Target: the Mth938-like domain-containing protein from Thiotrichaceae, which may be one domain of a longer chain: MKFSEEPTGKYFHLQSYGDGWIQVNQRRIERGFIISADTLSENWEPQLYADLKPEHLTEVFALHTELILIGTGKNQQLPAKDIHKTLIQNQIGFEFMTTDAACRTYNVLLSESRNVAAILFPE

The starting binder, a 63-residue minibinder: MTLKEFAALMRAAIREAKARGIDAAEYAQEMGNELRRLIPDEGERERRLRLFFRIAYQEVYLN

Predicted starting complex, target first:
């Protein structure tokens, strides 16, 4: 099932965000999710940042973007050691930041036609 | 305190924790959480925390 064709050529855009939620197009998401220009994965297993495990990163790596943004919620978190190791081994650039910063950065990079994915925790 | 002085103090504190055998990642995360509580101005807080977490990442994972 495709997520972003014309009418299917629509991009997934981060429309707004608030305490505990992020609006993507016409959906309000209140859990961890993966987004790129043509992908939205909201049935992704981790609901909260603390639930993130190395095996969960396989889905975002499969998007083959040039950069992965990780929004850690309201407070910035250092990557856990096992998460960091997995990201380094994948050789894709990544950056950890608060979720609101990640949303702003994602939208800027998308508007510049950059090949970016984000994993975002609205918490 | 200047951003340069702040950076030097944060780096030194993390390095001291590492030298004492304290888990540097846990120590640095607690420092970041405490700094968030201690800095009331939102703009200054954002700037200093961004710098702090860059330093923490460098000292924990790149050093």
């Amino acid at each position: 099932m495709k997520f972003s064709e014309e009418p299917t050529g629509k991009y997934f855009h981060l429309q707004s965000y608030g305490d505990g939620w992020i609006q993507v197009n016409q959906r309000r998401i209140e859990r961890g999710f993966i987004i790129s220009a043509d992908t939205l994965s909201e049935n992704w297993e981790p609901q909260l940042y603390a639930d993130l495990k190395p095996e969960h990163l396989t889905e975002v790596f499969a998007l083959h973007t040039e950069l992965i943004l990780i929004g850690t919620g309201k407070n910035q978190q250092l990557p856990a050691k096992d998460i960091h190791k997995t990201l380094i081994q994948n050789q894709i650039g990544f950056e950890f930041m608060t979720t609101d910063a990640a949303c702003r950065t994602y939208n800027v990079l998308l508007s510049e036609s950059r090949n970016v994915a984000a994993i975002l925790f609205p918490e | 305190m200047t951003l340069k002085e702040f950076a030097a103090l944060m780096r030194a504190a993390i390095r001291e924790a590492k030298a004492r055998g304290i888990d540097a990642a846990e120590y640095a995360q607690e420092m970041g959480n405490e700094l968030r509580r201690l800095i009331p101005d939102e703009g200054e807080r954002e700037r200093r925390l961004r710098l702090f977490f860059r330093i923490a990442y460098q000292e924990v994972y790149l050093n």

The structures and the outcomes below are all computed, with each effect inferred by comparing a structure prediction model's scores for the interface; none has been measured.

### Step 1: R36Q

The first replacement puts glutamine in place of the arginine at binder position 36, on helix 2. It is expected to help, so R36Q becomes the incumbent. R36 makes a hydrogen bond to the target's N75 and packs against it; Q36 keeps the packing but loses the hydrogen bond. The contacts alone don't explain a gain. One possible reason is that glutamine removes a positive charge close to the target's K74, N75's neighbor in the chain.

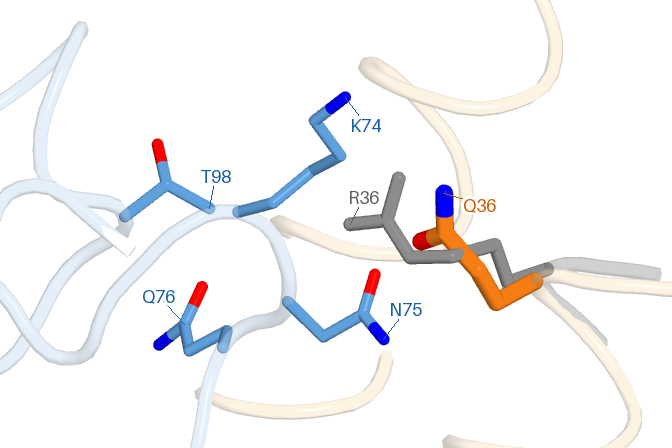
R36Q, with the old side chain in gray, the new one in orange and the target's K74, N75, Q76 and T98 in blue. Dashes in these pictures mark polar contacts in a single prediction; only those that persist from model to model count as bonds in the text.

### Step 2: F53Y

On helix 3 of the binder, F53 lies against the target's Q76 and L78. This replacement makes it tyrosine, which adds a hydroxyl to the same ring. The change is expected to hurt, and the incumbent stays. Y53 still covers Q76 and L78, and even gains a hydrogen bond to the backbone of Q76. The listed contacts therefore don't account for the loss; perhaps a polar group is unwelcome at a spot that a plain hydrophobic ring fills well.

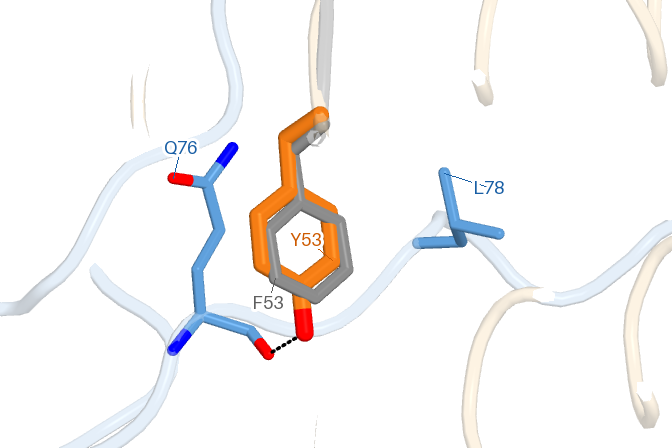
F53Y beside the target's Q76 and L78.

### Step 3: D23Q

Position 23 is in a binder loop, where the incumbent has an aspartate. Glutamine replaces it here, similar in polarity but without the charge. This is expected to hurt badly, so D23 is kept. The aspartate forms a salt bridge with the target's K81, while Q23 has no lasting contact with the target. The likely reason is simple: a neutral side chain cannot pair with the lysine's positive charge.

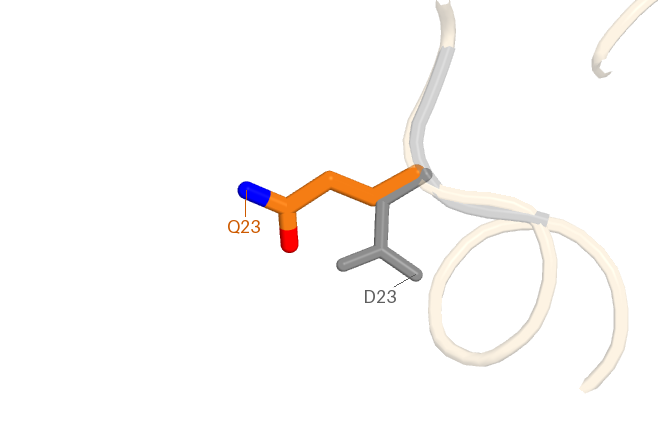
D23Q, with the old binder laid onto the new pose; no target residue is close enough to be drawn.

### Step 4: A56D

A56, on helix 3, is a small residue resting on the target's L78. The replacement is aspartate, which is larger and negatively charged. It is expected to hurt a great deal, and the incumbent is unchanged. The model no longer settles on a reliable placement for the binder, so the new contacts can't be read. A charge set against a leucine side chain, with no partner noted for it, is a plausible cause.

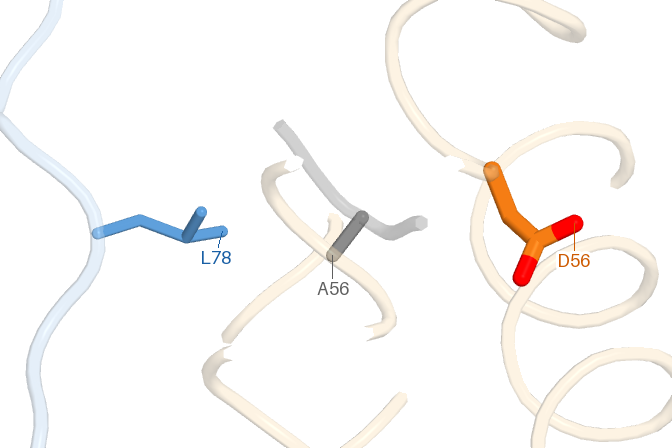
A56D, laid onto the earlier design's pose, with the target's L78.

### Step 5: Q29W

Q29 sits on helix 2 of the binder. Its side chain hydrogen-bonds to the backbone of the target's Q76 and L78, and it also packs on Q77. Replacing it with tryptophan is expected to hurt severely, so Q29 stays in the incumbent. No dependable pose comes out for the variant. Tryptophan is much bulkier and has less hydrogen-bonding capacity than glutamine's amide, so it probably can't take over both backbone bonds.

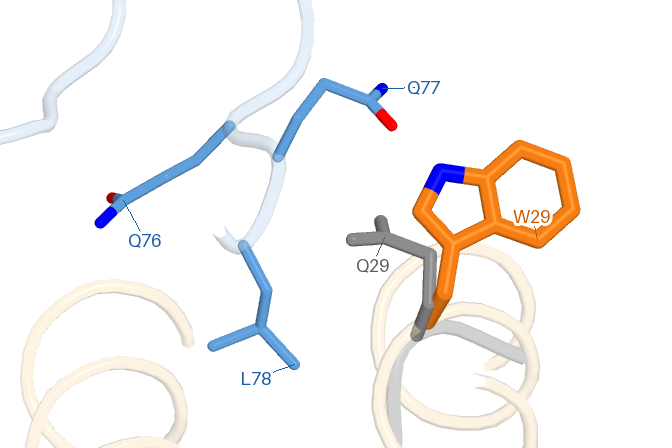
Q29W, laid onto the earlier design's pose, with the target's Q76, Q77 and L78.

### Step 6: Y61S

Near the end of helix 3, Y61 is replaced by serine, which keeps a hydroxyl but loses the ring. The prediction is a large loss, and the incumbent holds. Y61 packs on the target's P79, K81 and H84 and hydrogen-bonds to the backbone of P79 and K81. With S61 the model cannot place the binder with confidence. Serine is probably too small to cover that surface or to reach the same partners.

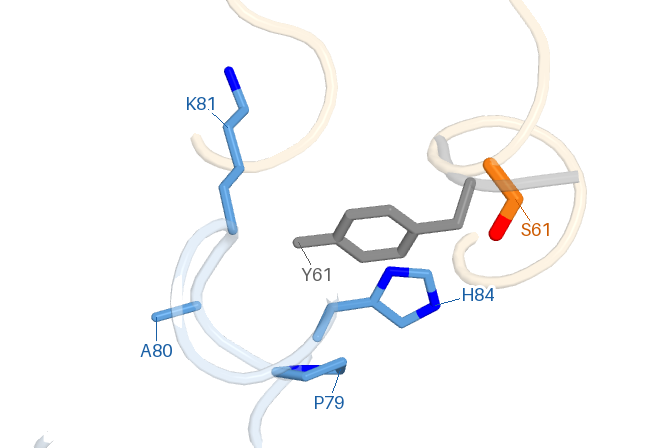
Y61S, laid onto the earlier design's pose, with the target's P79, A80, K81 and H84.

### Step 7: A28I

A28 is a helix 2 residue that only grazes the target's L78. Isoleucine, a larger and branched hydrophobic residue, takes its place in this step. The replacement is expected to hurt strongly and isn't carried forward. Rather than a fuller contact with L78, the result is a binder whose position the model is unsure of. Size is the likely problem, since the polarity hardly changes.

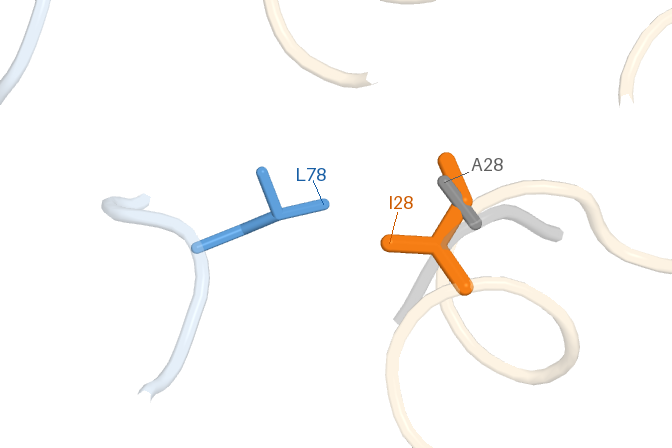
A28I near the target's L78.

### Step 8: Y61W

Position 61 is tried again, this time with tryptophan, which keeps an aromatic surface but has no hydroxyl. It too is expected to hurt badly, leaving Y61 in the incumbent. W61 still packs on the target's P79, K81 and H84 and adds A80, yet both hydrogen bonds to the backbone of P79 and K81 disappear. Elsewhere, the binder's E42 comes close to the target's D100, two negative charges together. Aromatic cover alone seems not to be enough here, though the E42 clash may share the blame.

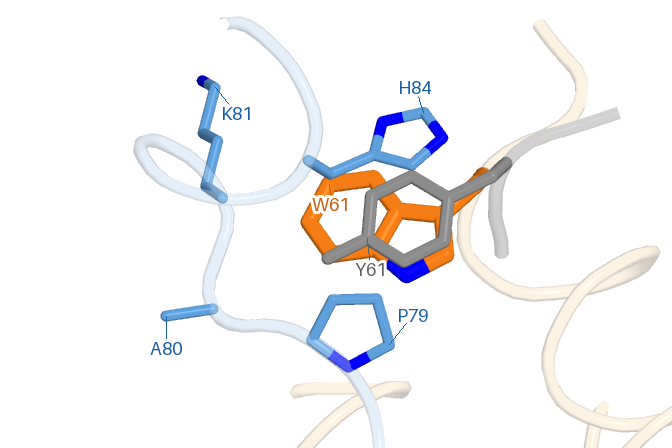
Y61W with the target's P79, A80, K81 and H84.

### Step 9: Y57F

Y57, also on helix 3, packs on the target's P79 and H84 and hydrogen-bonds to H84. Phenylalanine replaces it, which removes only the hydroxyl. A large loss is predicted, and the incumbent stays. F57 keeps the packing and adds contact with the target's F94, but it can no longer bond to H84. The binder's Y61 also loses its hydrogen bond to the backbone of K81. The missing hydroxyl is the probable cause, as the ring's packing is not reduced.

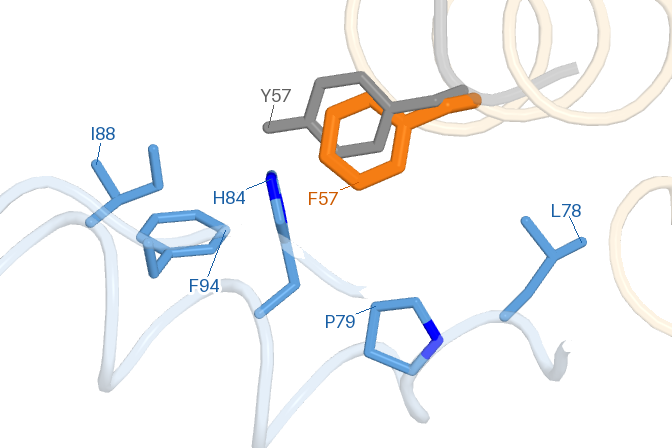
Y57F with the target's L78, P79, H84, I88 and F94.

### Step 10: A25L

On helix 2, A25 barely reaches the target's L78 and K81. Leucine replaces it, a longer hydrophobic side chain. This is expected to help, and A25L joins R36Q in the incumbent. L25 now packs properly on both L78 and K81. There is a price: Y57 no longer packs on P79, and Y61 loses its hydrogen bond to the backbone of K81. The new hydrophobic contact presumably outweighs those losses.

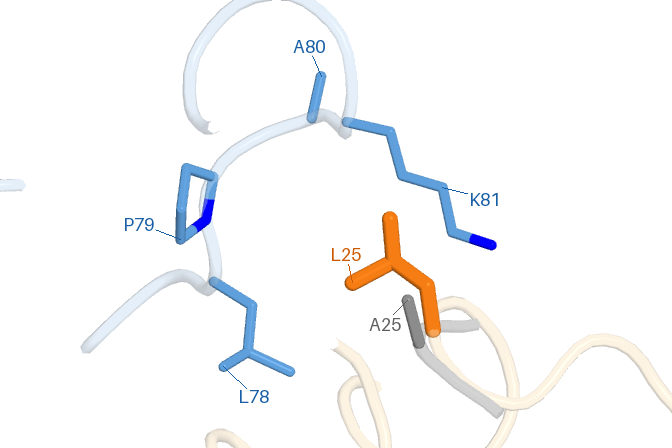
A25L with the target's L78, P79, A80 and K81.

### Step 11: E30G

E30 is on helix 2 but has no steady contact with the target. Replacing it with glycine removes the whole side chain. The predicted effect is close to nil, and the incumbent keeps its glutamate. G30 doesn't touch the target either, which fits the flat result.

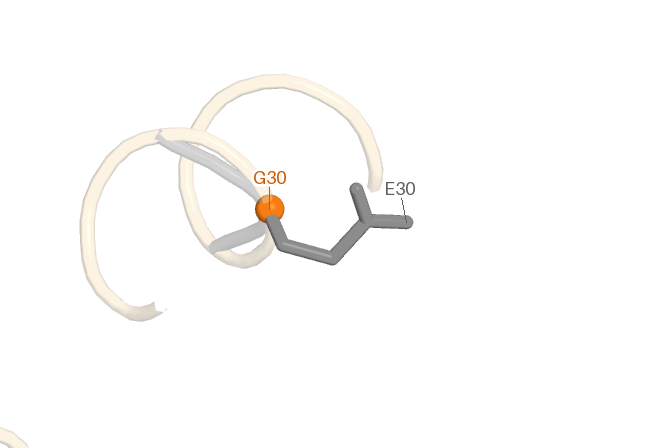
E30G; no target residue is close enough to be drawn.

### Step 12: F53K

F53 is replaced once more, now by lysine, a flexible side chain with a positive charge. It is expected to hurt heavily, so the phenylalanine remains. Where F53 covers the target's Q76 and L78, K53 leaves the model without a trustworthy pose. A charged chain is likely a poor substitute for a hydrophobic ring against L78.

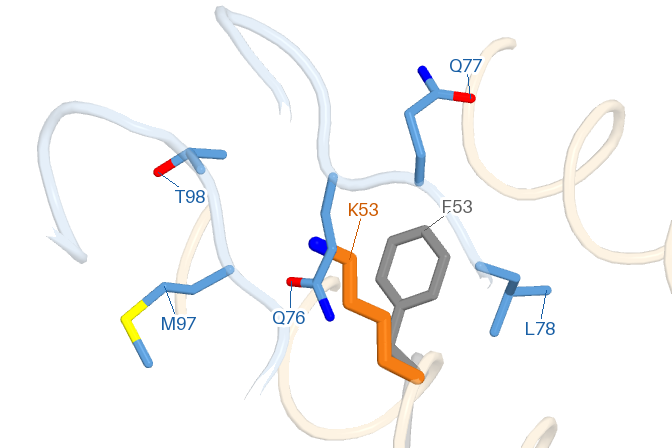
F53K, laid onto the earlier design's pose, with the target's Q76, Q77, L78, M97 and T98.

### Step 13: Q29R

Arginine now replaces Q29, which in the incumbent also hydrogen-bonds to the side chain of the target's Q77. The change is expected to hurt badly and is dropped. R29 keeps the hydrogen bond to the backbone of L78 but loses the one to Q76 and its contacts with Q77. Nearby, Y61 picks up packing on L78 while A56 loses its own. Arginine's larger, charged side chain apparently doesn't reproduce the glutamine's set of bonds.

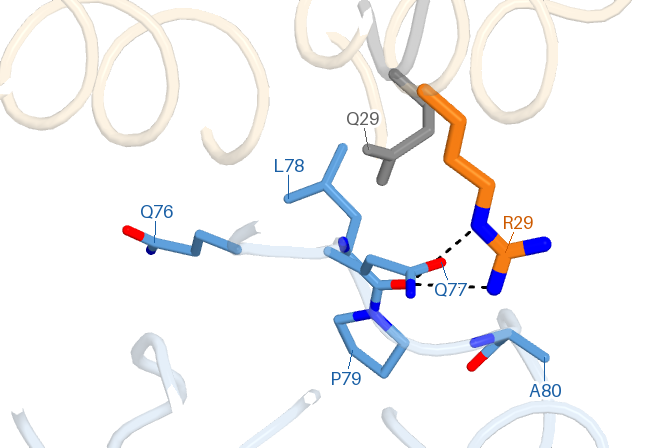
Q29R with the target's Q76, Q77, L78, P79 and A80.

### Step 14: F53L

Leucine is the next replacement for F53, still hydrophobic but smaller and not aromatic. A large loss is predicted, and the incumbent stands. The packing on the target's Q76 and L78 can't be confirmed for L53, because the model gives no firm pose. Hydrophobic character by itself seems insufficient here; the breadth of the aromatic ring probably matters.

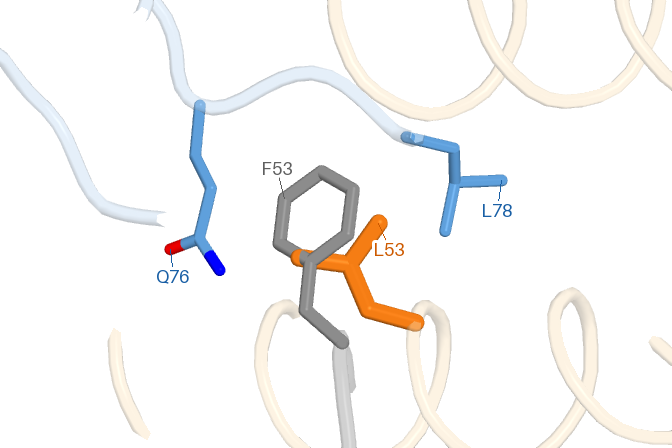
F53L with the target's Q76 and L78.

### Step 15: I55V

I55 lies on helix 3 without steady contact with the target. Valine, one carbon shorter, replaces it. The model expects essentially no change, and I55 is retained. V55 makes no lasting target contact either, so the interface gives no reason for a shift.

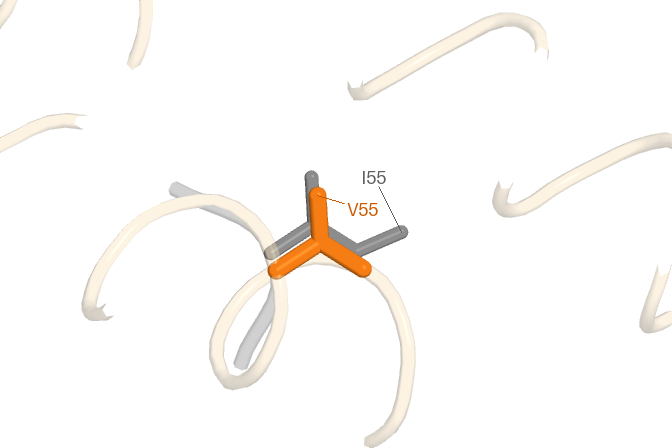
I55V; no target residue is close enough to be drawn.

### Step 16: L25I

The leucine at position 25 is replaced by isoleucine, equal in size and hydrophobicity but branched closer to the backbone. This is expected to hurt, and L25 stays. I25 still packs on the target's K81 but loses L78, and Q36 also gives up its packing on N75. The difference in shape is the likely reason, because little else distinguishes the two side chains.

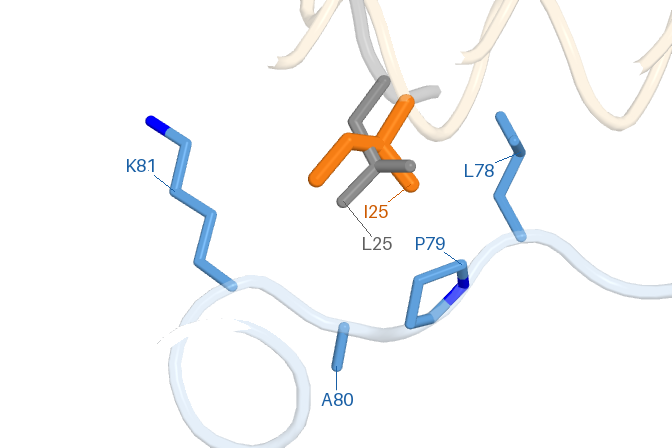
L25I with the target's L78, P79, A80 and K81.

### Step 17: I22E

I22 belongs to a binder loop and has no steady contact with the target. Glutamate replaces it, exchanging a hydrophobic side chain for a charged one. The expected effect is negligible, so the incumbent is left as it was. E22 finds no lasting partner on the target, in line with that result.

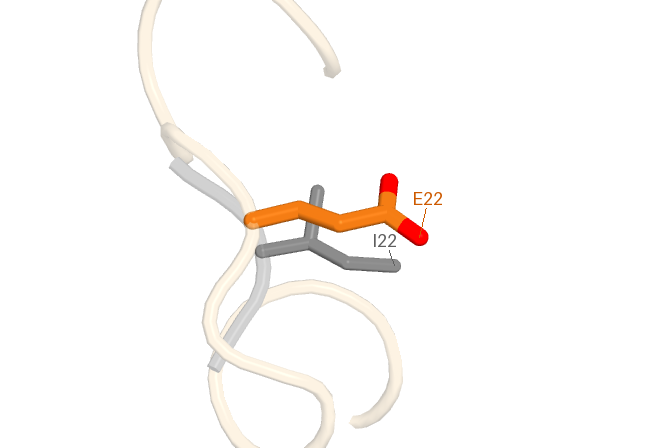
I22E; no target residue is close enough to be drawn.

### Step 18: N33H

On helix 2, N33 lightly touches the target's Q77. Histidine, larger and with a ring, replaces it. The replacement is expected to hurt severely and goes no further. H33 lightly touches N75 instead. The greater losses are in its neighbors: Q29 no longer hydrogen-bonds to the backbone of Q76, though it gains packing on L78, and A56 loses its packing on L78. The bulkier side chain may be what disturbs them.

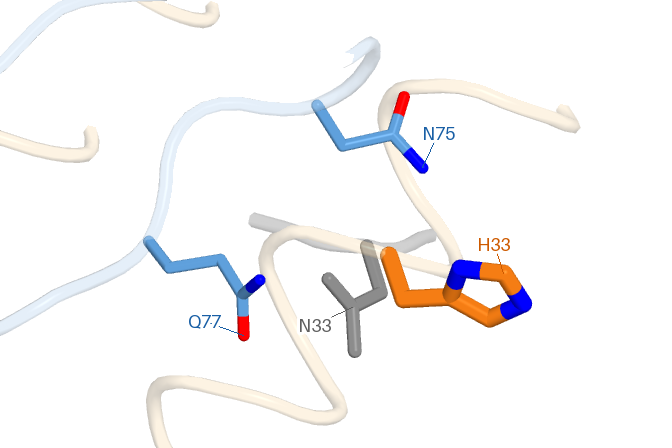
N33H with the target's N75 and Q77.

### Step 19: A56L

Leucine now replaces A56, a hydrophobic choice facing the target's L78. It is expected to hurt badly, and alanine is kept. The model can't commit to a pose, so any contact by L56 remains unknown. Since leucine suits L78 chemically, its extra size is the likelier fault.

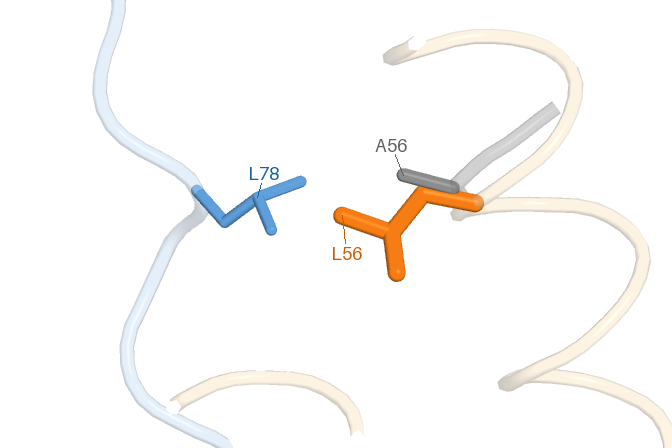
A56L, laid onto the earlier design's pose, with the target's L78.

### The final design

The overall best is the incumbent from step 10, which carries R36Q and A25L and is expected to be far better than the start: MTLKEFAALMRAAIREAKARGIDALEYAQEMGNELQRLIPDEGERERRLRLFFRIAYQEVYLN

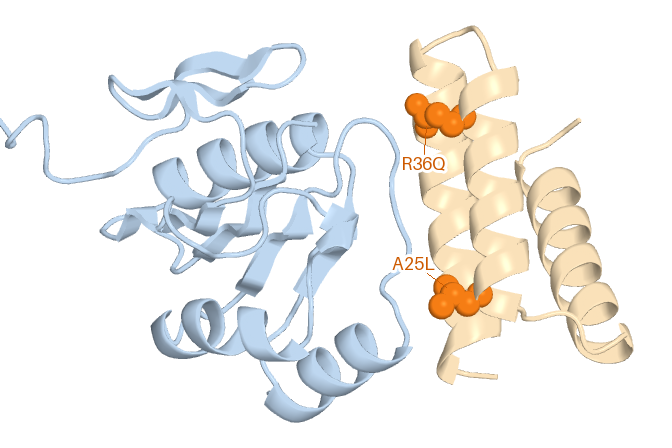
The whole final complex, target in pale blue and binder in pale orange, with the replaced side chains at positions 25 and 36 as orange spheres.

### What this target wants from a binder

The predictions favor a binder that covers the target's loop from N75 to A80 and reaches the neighboring K81 and H84. Helix 2 supplies Q29, whose amide bonds to the backbone of Q76 and L78; neither a bulky ring nor a charged chain replaces it. Position 25 wants leucine, as alanine reaches too little and isoleucine loses L78. At 36, glutamine is favored over arginine, for reasons that remain unclear.

On helix 3, position 53 wants phenylalanine: a hydroxyl, a charge and a smaller hydrophobic chain are all predicted to cost something. Positions 57 and 61 want tyrosine, ring and hydroxyl together. E46, which forms a salt bridge with the target's R104, was never varied, so its worth is untested. In the loop before helix 2, D23 pairs with K81 and should keep its negative charge.

Avoid bulk where the helices run close to L78: alanine is favored at 28 and 56, and a charge at 56 fares no better than added size. Asparagine at 33 is also best left alone, at least against histidine. Positions 22, 30 and 55, which don't touch the target, tolerated the single replacement tried at each, so they offer freedom but little expected gain.